Student: A methionine and several leucines form an oily patch, edged by basic residues, on an HPr domain-containing protein from Bacillaceae. What suits such a site?

The target sequence is: MKEIMSANVIILNKFNMKKMLEIYQTAKQFKGSTYLYCRHRAVDAENLPKLVSFLLTLESGSMVKIIAEGEDVSKHLDGIQSICTSDISLMQKSKKHFLNTSETFQI

The starting 70-residue minibinder is: SEDDRAAEALRRAQNGSPEMQRLLERYRRGELTMTQLIAEALRVFRRQTKDPEERRLAAEALRVLEAAQQ

Folding the sequences together gives this model.
């Protein structure tokens, strides 16, 4: 059964290259999908050049929504939190939803 | 543009090295796409870092970008 969860974070500091690559690797290895949203921009975290460009342009105080769909979404978001511990606010997670083939969720 | 802001941020993240300045100039002249600029920046990062984990992460990212360009 696939799960879906979103999380909101406030950007506190700019990400260095190491952290951006770690986020990419975490998303690539995750059994599911990871999307980041800020204002009117969205990125698939598995799209490396777009992910790097997205993260590079985040300003302090920006709110980013992370949407995860797949297996163990809460654990996946915790992993992203741990990479960014000093660079983001405490992650505010949504409640978990369970996907089926007949429903579409608006996140 | 978003790509132009990302290019400048990338130059600043690499401490404005001469290599990165030349890469940014090529990008602004239209000689590099944003994807190519990021790949070149990763090559600079990989050459300059003394951290084995950073080198490994950059090498893997470059393999992905190079495969996608074929």
């Amino acid at each position: 059964m696939k799960e879906i969860m979103s999380a909101n974070v406030i950007i506190l500091n700019k990400f260095n290259m190491k952290k951006m690559l770690e986020i990419y690797q975490t998303a690539k290895q995750f059994k599911g999908s990871t999307y980041l949203y800020c204002r009117h921009r969205a990125v698939d975290a598995e799209n490396l050049p777009k992910l790097v460009s997205f993260l590079l342009t985040l300003e302090s105080g920006s709110m980013v929504k992370i949407i995860a769909e797949g297996e163990d979404v809460s654990k996946h978001l915790d992993g992203i939190q741990s990479i960014c511990t000093s660079d983001i606010s405490l992650m505010q997670k949504s409640k978990k939803h369970f996907l089926n083939t007949s429903e579409t969720f608006q996140i | 543009s978003e790509d132009d802001r990302a290019a400048e941020a990338l130059r600043r993240a690499q401490n404005g090295s001469p290599e990165m300045q030349r890469l940014l100039e090529r990008y602004r002249r239209g000689e590099l796409t944003m994807t190519q600029l990021i790949a070149e920046a990763l090559r600079v990062f990989r050459r300059q870092t003394k951290d084995p984990e950073e080198r490994r992460l950059a090498a893997e990212a470059l393999r992905v970008l190079e495969a996608a360009q074929q």

Tutor: Every structure and binding effect here comes from computed models of the complex, not from measurement. The binder's helix 1 lies along target Arg41, Ser53 and Leu56, helix 3 covers Met17, Leu21, Pro49 and Val52, and helix 4 reaches from Lys18 to Leu48.

Student: With that design as the current lead, how does a candidate with A6R, T35V and E53V fare?

Tutor: The predicted effect is strongly negative, and no reliable binding position emerges. Binder Ala6 normally rests against target Ser53, and Thr35 against Pro49. Arginine may be too bulky there, but the three substitutions cannot be separated.

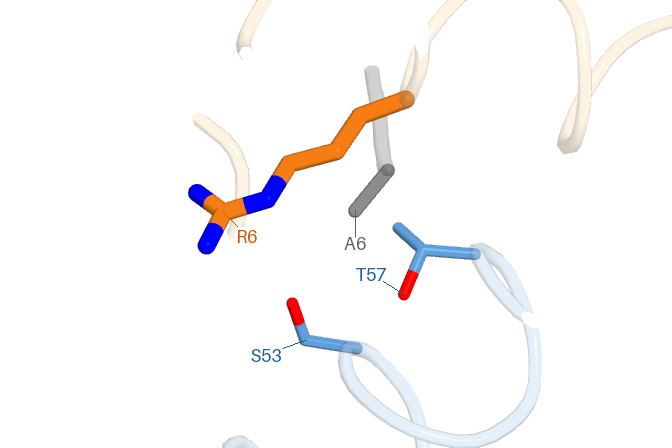
A6R is shown near target Ser53 and Thr57, with the old side chain gray, the new one orange and target residues blue. The close-ups each come from a single predicted structure, whose polar contacts are dashed; the text counts only contacts that most of the models share.

Student: What about A9S, E54Q and A61K?

Tutor: The modelled interface deteriorates sharply, leaving the placement uncertain. Binder Ala9 normally meets target Leu56, Glu54 meets Lys18, and Ala61 grazes Leu21 and Leu48. Polar replacements plausibly fit poorly among those leucines.

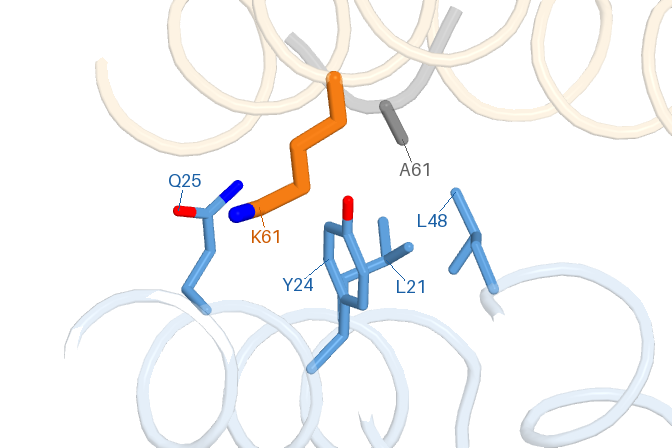
A61K is overlaid on the earlier pose, beside target Leu21, Tyr24, Gln25 and Leu48.

Student: And F45I with Q69M?

Tutor: This pair is expected to enhance affinity greatly and becomes the current lead. Ile45 in helix 3 keeps the contact with target Met17, while Met69 has no lasting partner. Binder Asp3 gains a hydrogen bond to target Ser53, and Glu53 and Leu57 now reach Lys18 and Glu22. The smaller isoleucine may let the helices settle better, though its contribution is not isolated.

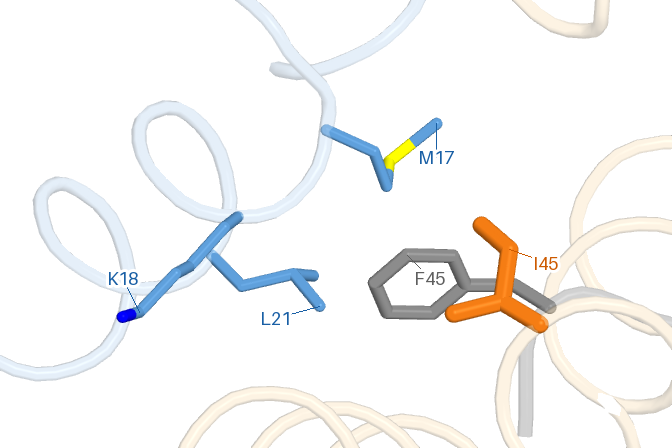
F45I appears with target Met17, Lys18 and Leu21.

Student: What does E53P do?

Tutor: It has a large negative predicted effect. Glu53 lies against target Lys18, which proline hardly reaches. Proline may also distort the start of helix 4.

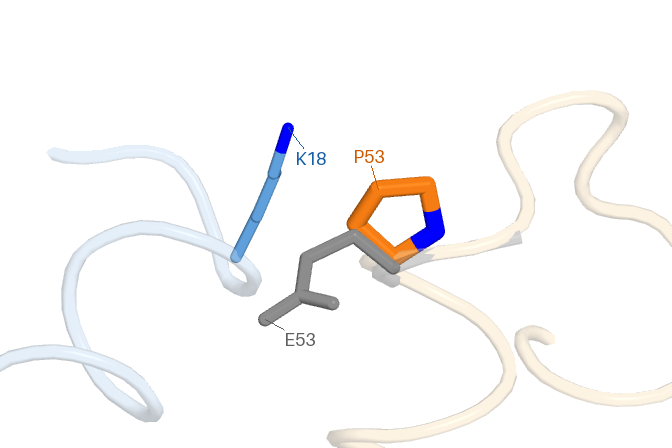
E53P is shown beside target Lys18.

Student: Suppose we combine R5Q, L42A and E60R.

Tutor: Expected affinity falls steeply, with no dependable docking. In the current lead, Arg5 contacts target Thr57, Leu42 spans Met17 and Leu21, and Glu60 hydrogen-bonds to Gln25. Alanine probably leaves a hydrophobic gap, although any of the three could matter.

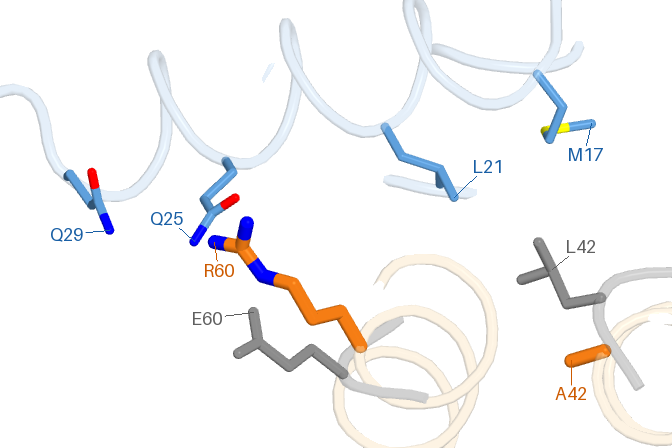
E60R and L42A are overlaid on the earlier pose, near target Met17, Leu21, Gln25 and Gln29.

Student: How about the loop substitutions T33S and T49S?

Tutor: The modelled interface deteriorates. Neither position steadily touches the target, before or after, so the effect seems indirect. Binder Ala61 gains target Tyr24, but Asp3 loses its bond to Ser53 and Leu42 loses Met17.

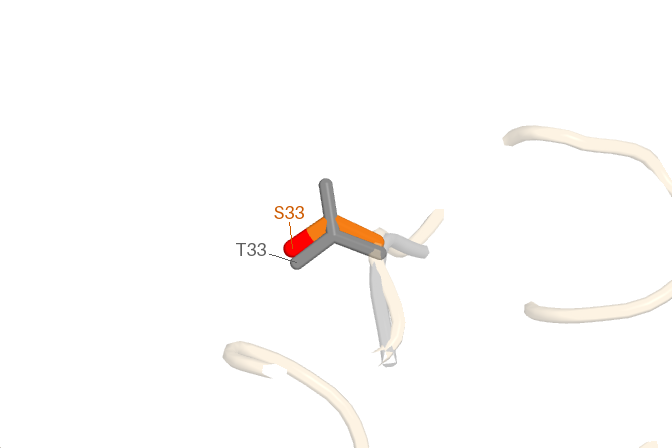
T33S is shown with no target residue close enough to draw.

Student: And R56N, in helix 4?

Tutor: It is expected to reduce affinity. Neither side chain engages the target consistently. Binder Glu53 gains a salt bridge with target Lys18 but also approaches the like-charged Glu22, so the contacts offer no clear explanation.

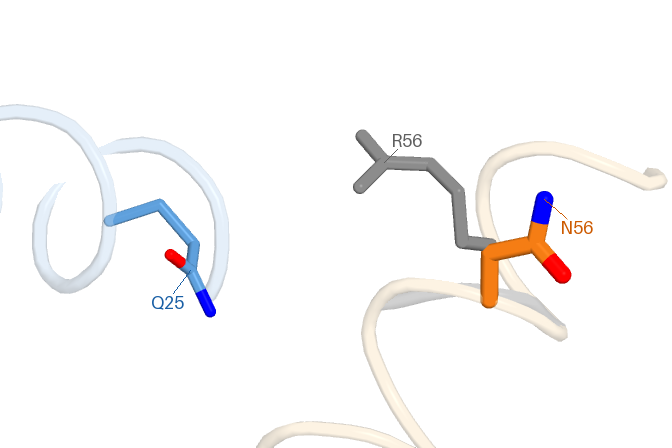
R56N appears with target Gln25.

Student: What happens with L65I?

Tutor: The predicted effect is strongly negative. Both isomers touch target Leu48 and Pro49, so the partners alone don't explain it. Isoleucine branches nearer the backbone, which may suit helix 4 or this surface less well.

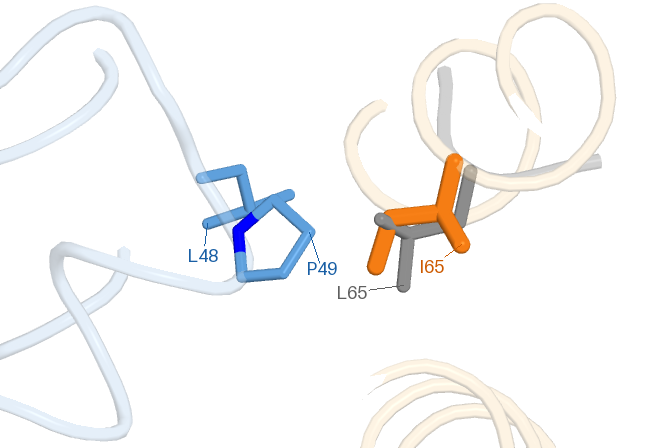
L65I is shown against target Leu48 and Pro49.

Student: What of E2Y, R56Q and V64L together?

Tutor: The modelled interface deteriorates badly. Tyr2 gives up the salt bridge to target Arg41 but adds hydrogen bonds to the backbone of Ser53 and Phe54. Leu64 meets target Tyr24 more fully than valine, and Gln56 stays unengaged. Meanwhile, binder Asp3, Ala6 and Leu42 lose their links to Ser53, Leu56 and Met17, respectively. Local gains can come with losses elsewhere.

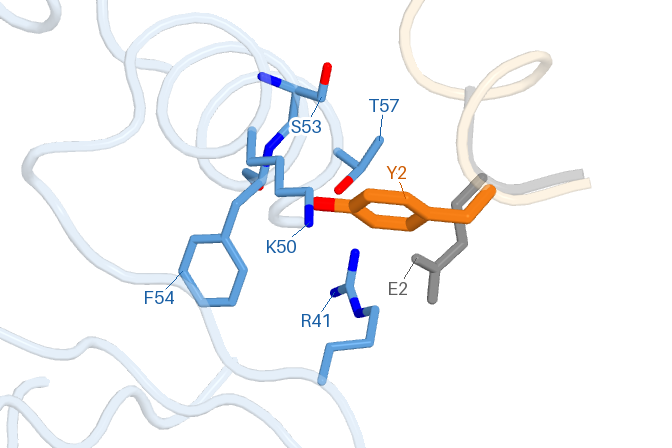
E2Y appears among target Arg41, Lys50, Ser53, Phe54 and Thr57.

Student: And a candidate carrying T33S, I45L and E53D?

Tutor: Predicted affinity drops greatly, and the binding arrangement is unresolved. Reshaping Ile45 against target Met17 or shortening Glu53 beside Lys18 could spoil the fit, and the loop substitution may contribute.

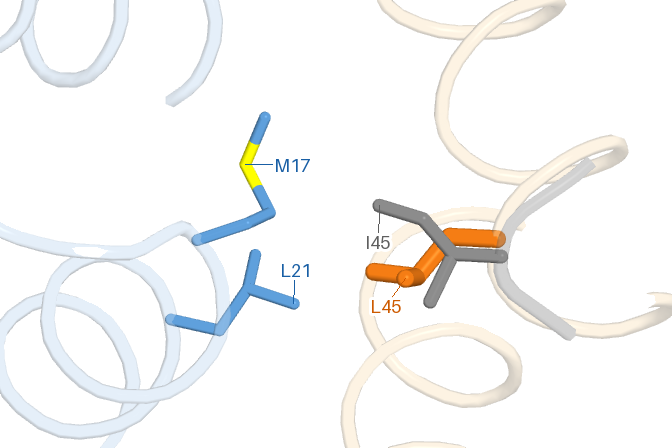
I45L is shown near target Met17 and Leu21.

Student: How do L10R, D51S and L65M fare?

Tutor: Their predicted effect is very negative, with no trustworthy complex. Arginine puts charge where Leu10 meets target Leu56, serine cannot keep Asp51's salt bridge to Lys18, and methionine alters the side chain covering Leu48 and Pro49. Each is a plausible cause.

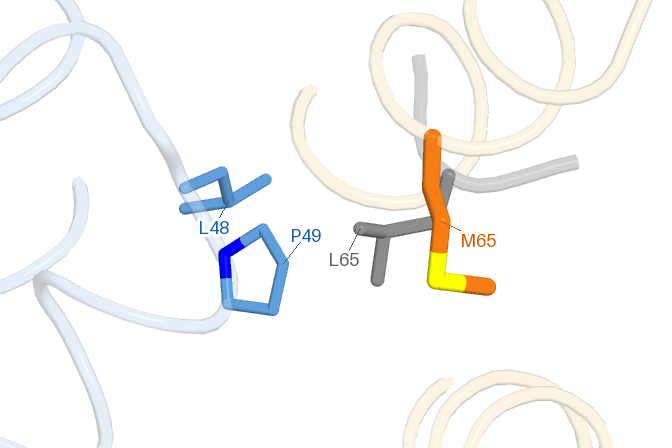
L65M is overlaid on the earlier pose, by target Leu48 and Pro49.

Student: What about A6S with E60F?

Tutor: They are expected to reduce affinity sharply, and the binder's position becomes unclear. Serine adds polarity where Ala6 nestles against target Ser53 and Leu56, while phenylalanine cannot make Glu60's hydrogen bond to Gln25. Either might be responsible.

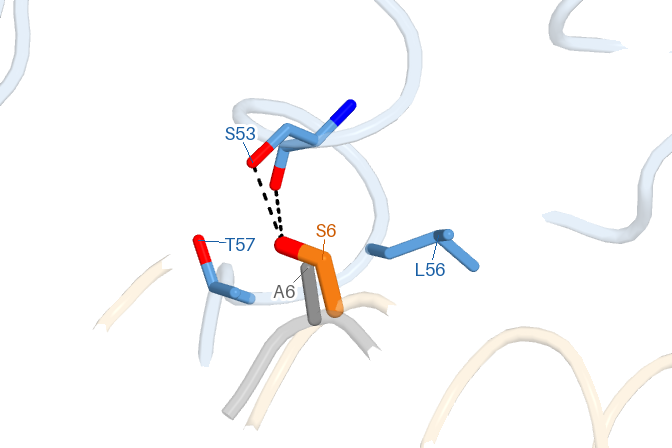
A6S appears with target Ser53, Leu56 and Thr57.

Student: And E2Q, E54R and E60M?

Tutor: The modelled interface deteriorates severely, with no settled orientation. These glutamates normally meet target Arg41, Lys18 and Gln25, respectively. Removing acids and adding an arginine near basic target residues probably worsens the charge match.

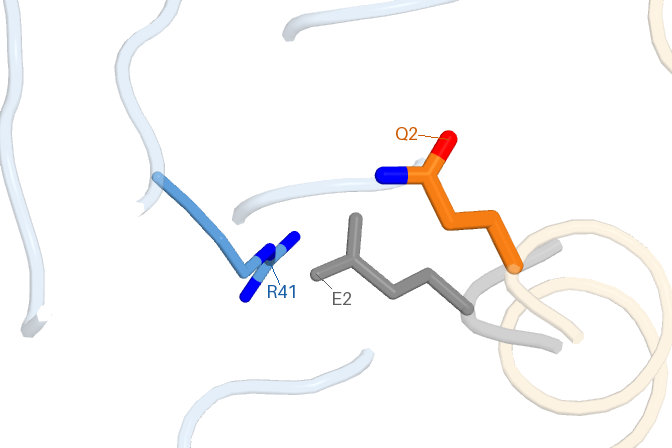
E2Q is overlaid on the earlier pose, next to target Arg41.

Student: What does E2Y do alone?

Tutor: The predicted effect is positive, and it joins the current lead. The salt bridge goes, but the ring lies against target Arg41, Ser53 and Thr57, and the tyrosine hydrogen-bonds to the backbone of Ser53 and Phe54. This suggests that the earlier Tyr2 candidate suffers from R56Q, V64L or their combination with it.

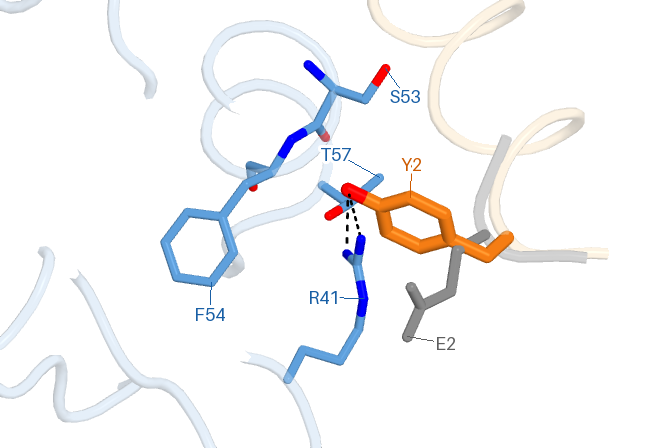
E2Y is shown with target Arg41, Ser53, Phe54 and Thr57.

Student: How about A13Q, L23S and M34I?

Tutor: The modelled interface improves, and all three carry forward. Gln13 in helix 1 hydrogen-bonds to the backbone of target Phe15, where alanine makes no steady contact. Position 23 remains unengaged, and position 34 still just brushes target Ser53. Binder Ala61 gains Leu21 as Ala6 loses Leu56. The new bond is a likely contributor, though untested alone.

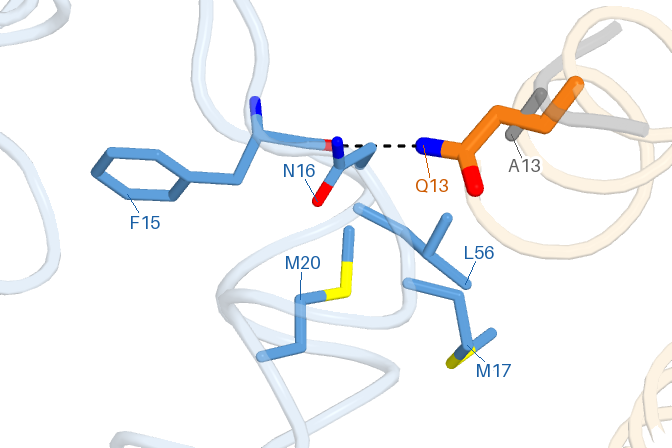
A13Q appears near target Phe15, Asn16, Met17, Met20 and Leu56.

Student: And R5K, L10K and E53R?

Tutor: Expected affinity is far lower, without a convincing placement. Arg5 in the current lead bonds to target Thr57's backbone and pairs with Glu59, which lysine may not reproduce. The other substitutions would bring positive charge to the target's oily Leu56 and already positive Lys18.

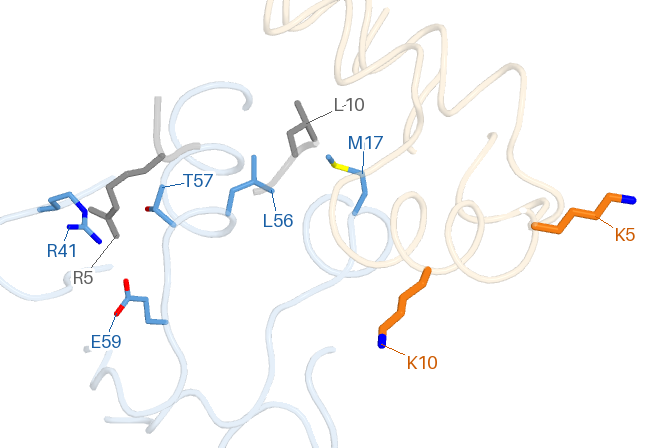
R5K and L10K are overlaid on the earlier pose, with target Met17, Arg41, Leu56, Thr57 and Glu59.

Student: What follows from L10S and L42V?

Tutor: A large negative predicted effect, again with uncertain docking. Shortening both leucines presumably leaves target Leu56, Met17 and Leu21 poorly covered, though their separate shares are unknown.

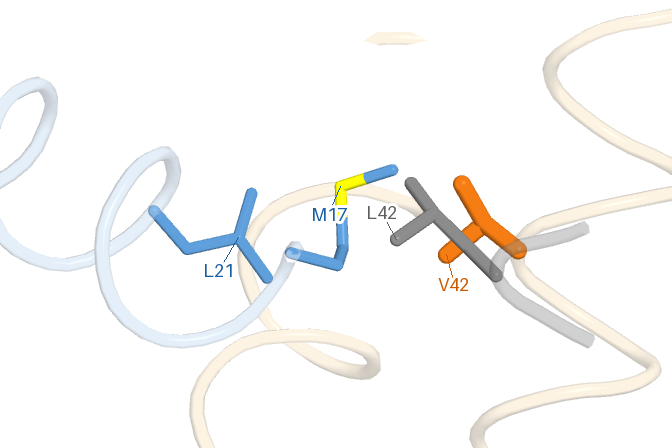
L42V is overlaid on the earlier pose, beside target Met17 and Leu21.

Student: Which design comes out best?

Tutor: The one carrying E2Y, A13Q, L23S, M34I, F45I and Q69M. Its interface is confidently modelled, and its predicted gain over the start is large.

Its sequence is: SYDDRAAEALRRQQNGSPEMQRSLERYRRGELTITQLIAEALRVIRRQTKDPEERRLAAEALRVLEAAMQ

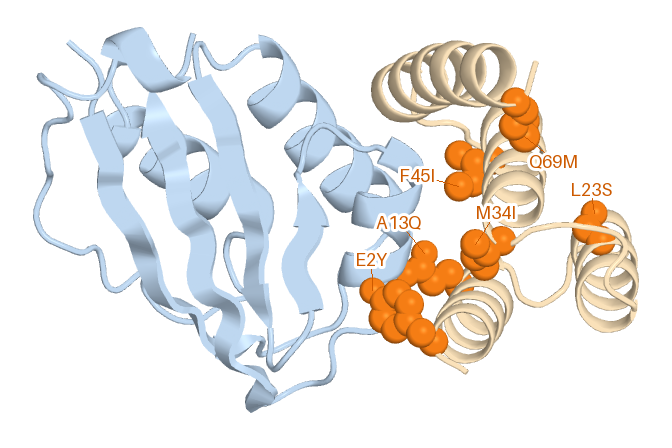
The final complex shows the target in pale blue and the binder in pale orange, with side chains that differ from the start as orange spheres.

Student: So what does this target want from a binder?

Tutor: The predictions favor a closely fitted aliphatic core: binder Leu10 on target Leu56, Ile38 on Val52, Leu42 and Ile45 on Met17, Leu57 on Leu21, and Leu65 on Leu48 and Pro49, with small alanines at binder positions 6, 9 and 61.

At the rim, they favor side chains that hydrogen-bond to the target's backbone, as Tyr2, Arg5 and Gln13 do. They also favor acids facing its lysines, with binder Asp51, Glu53 and Glu54 around Lys18, and Glu60 paired with Lys28.

Single substitutions argue against proline at binder position 53, asparagine at 56 and isoleucine at 65. The models also disfavor shrinking the core leucines, adding polarity to the core or placing positive charge near target Lys18, though those lessons rest on combined substitutions.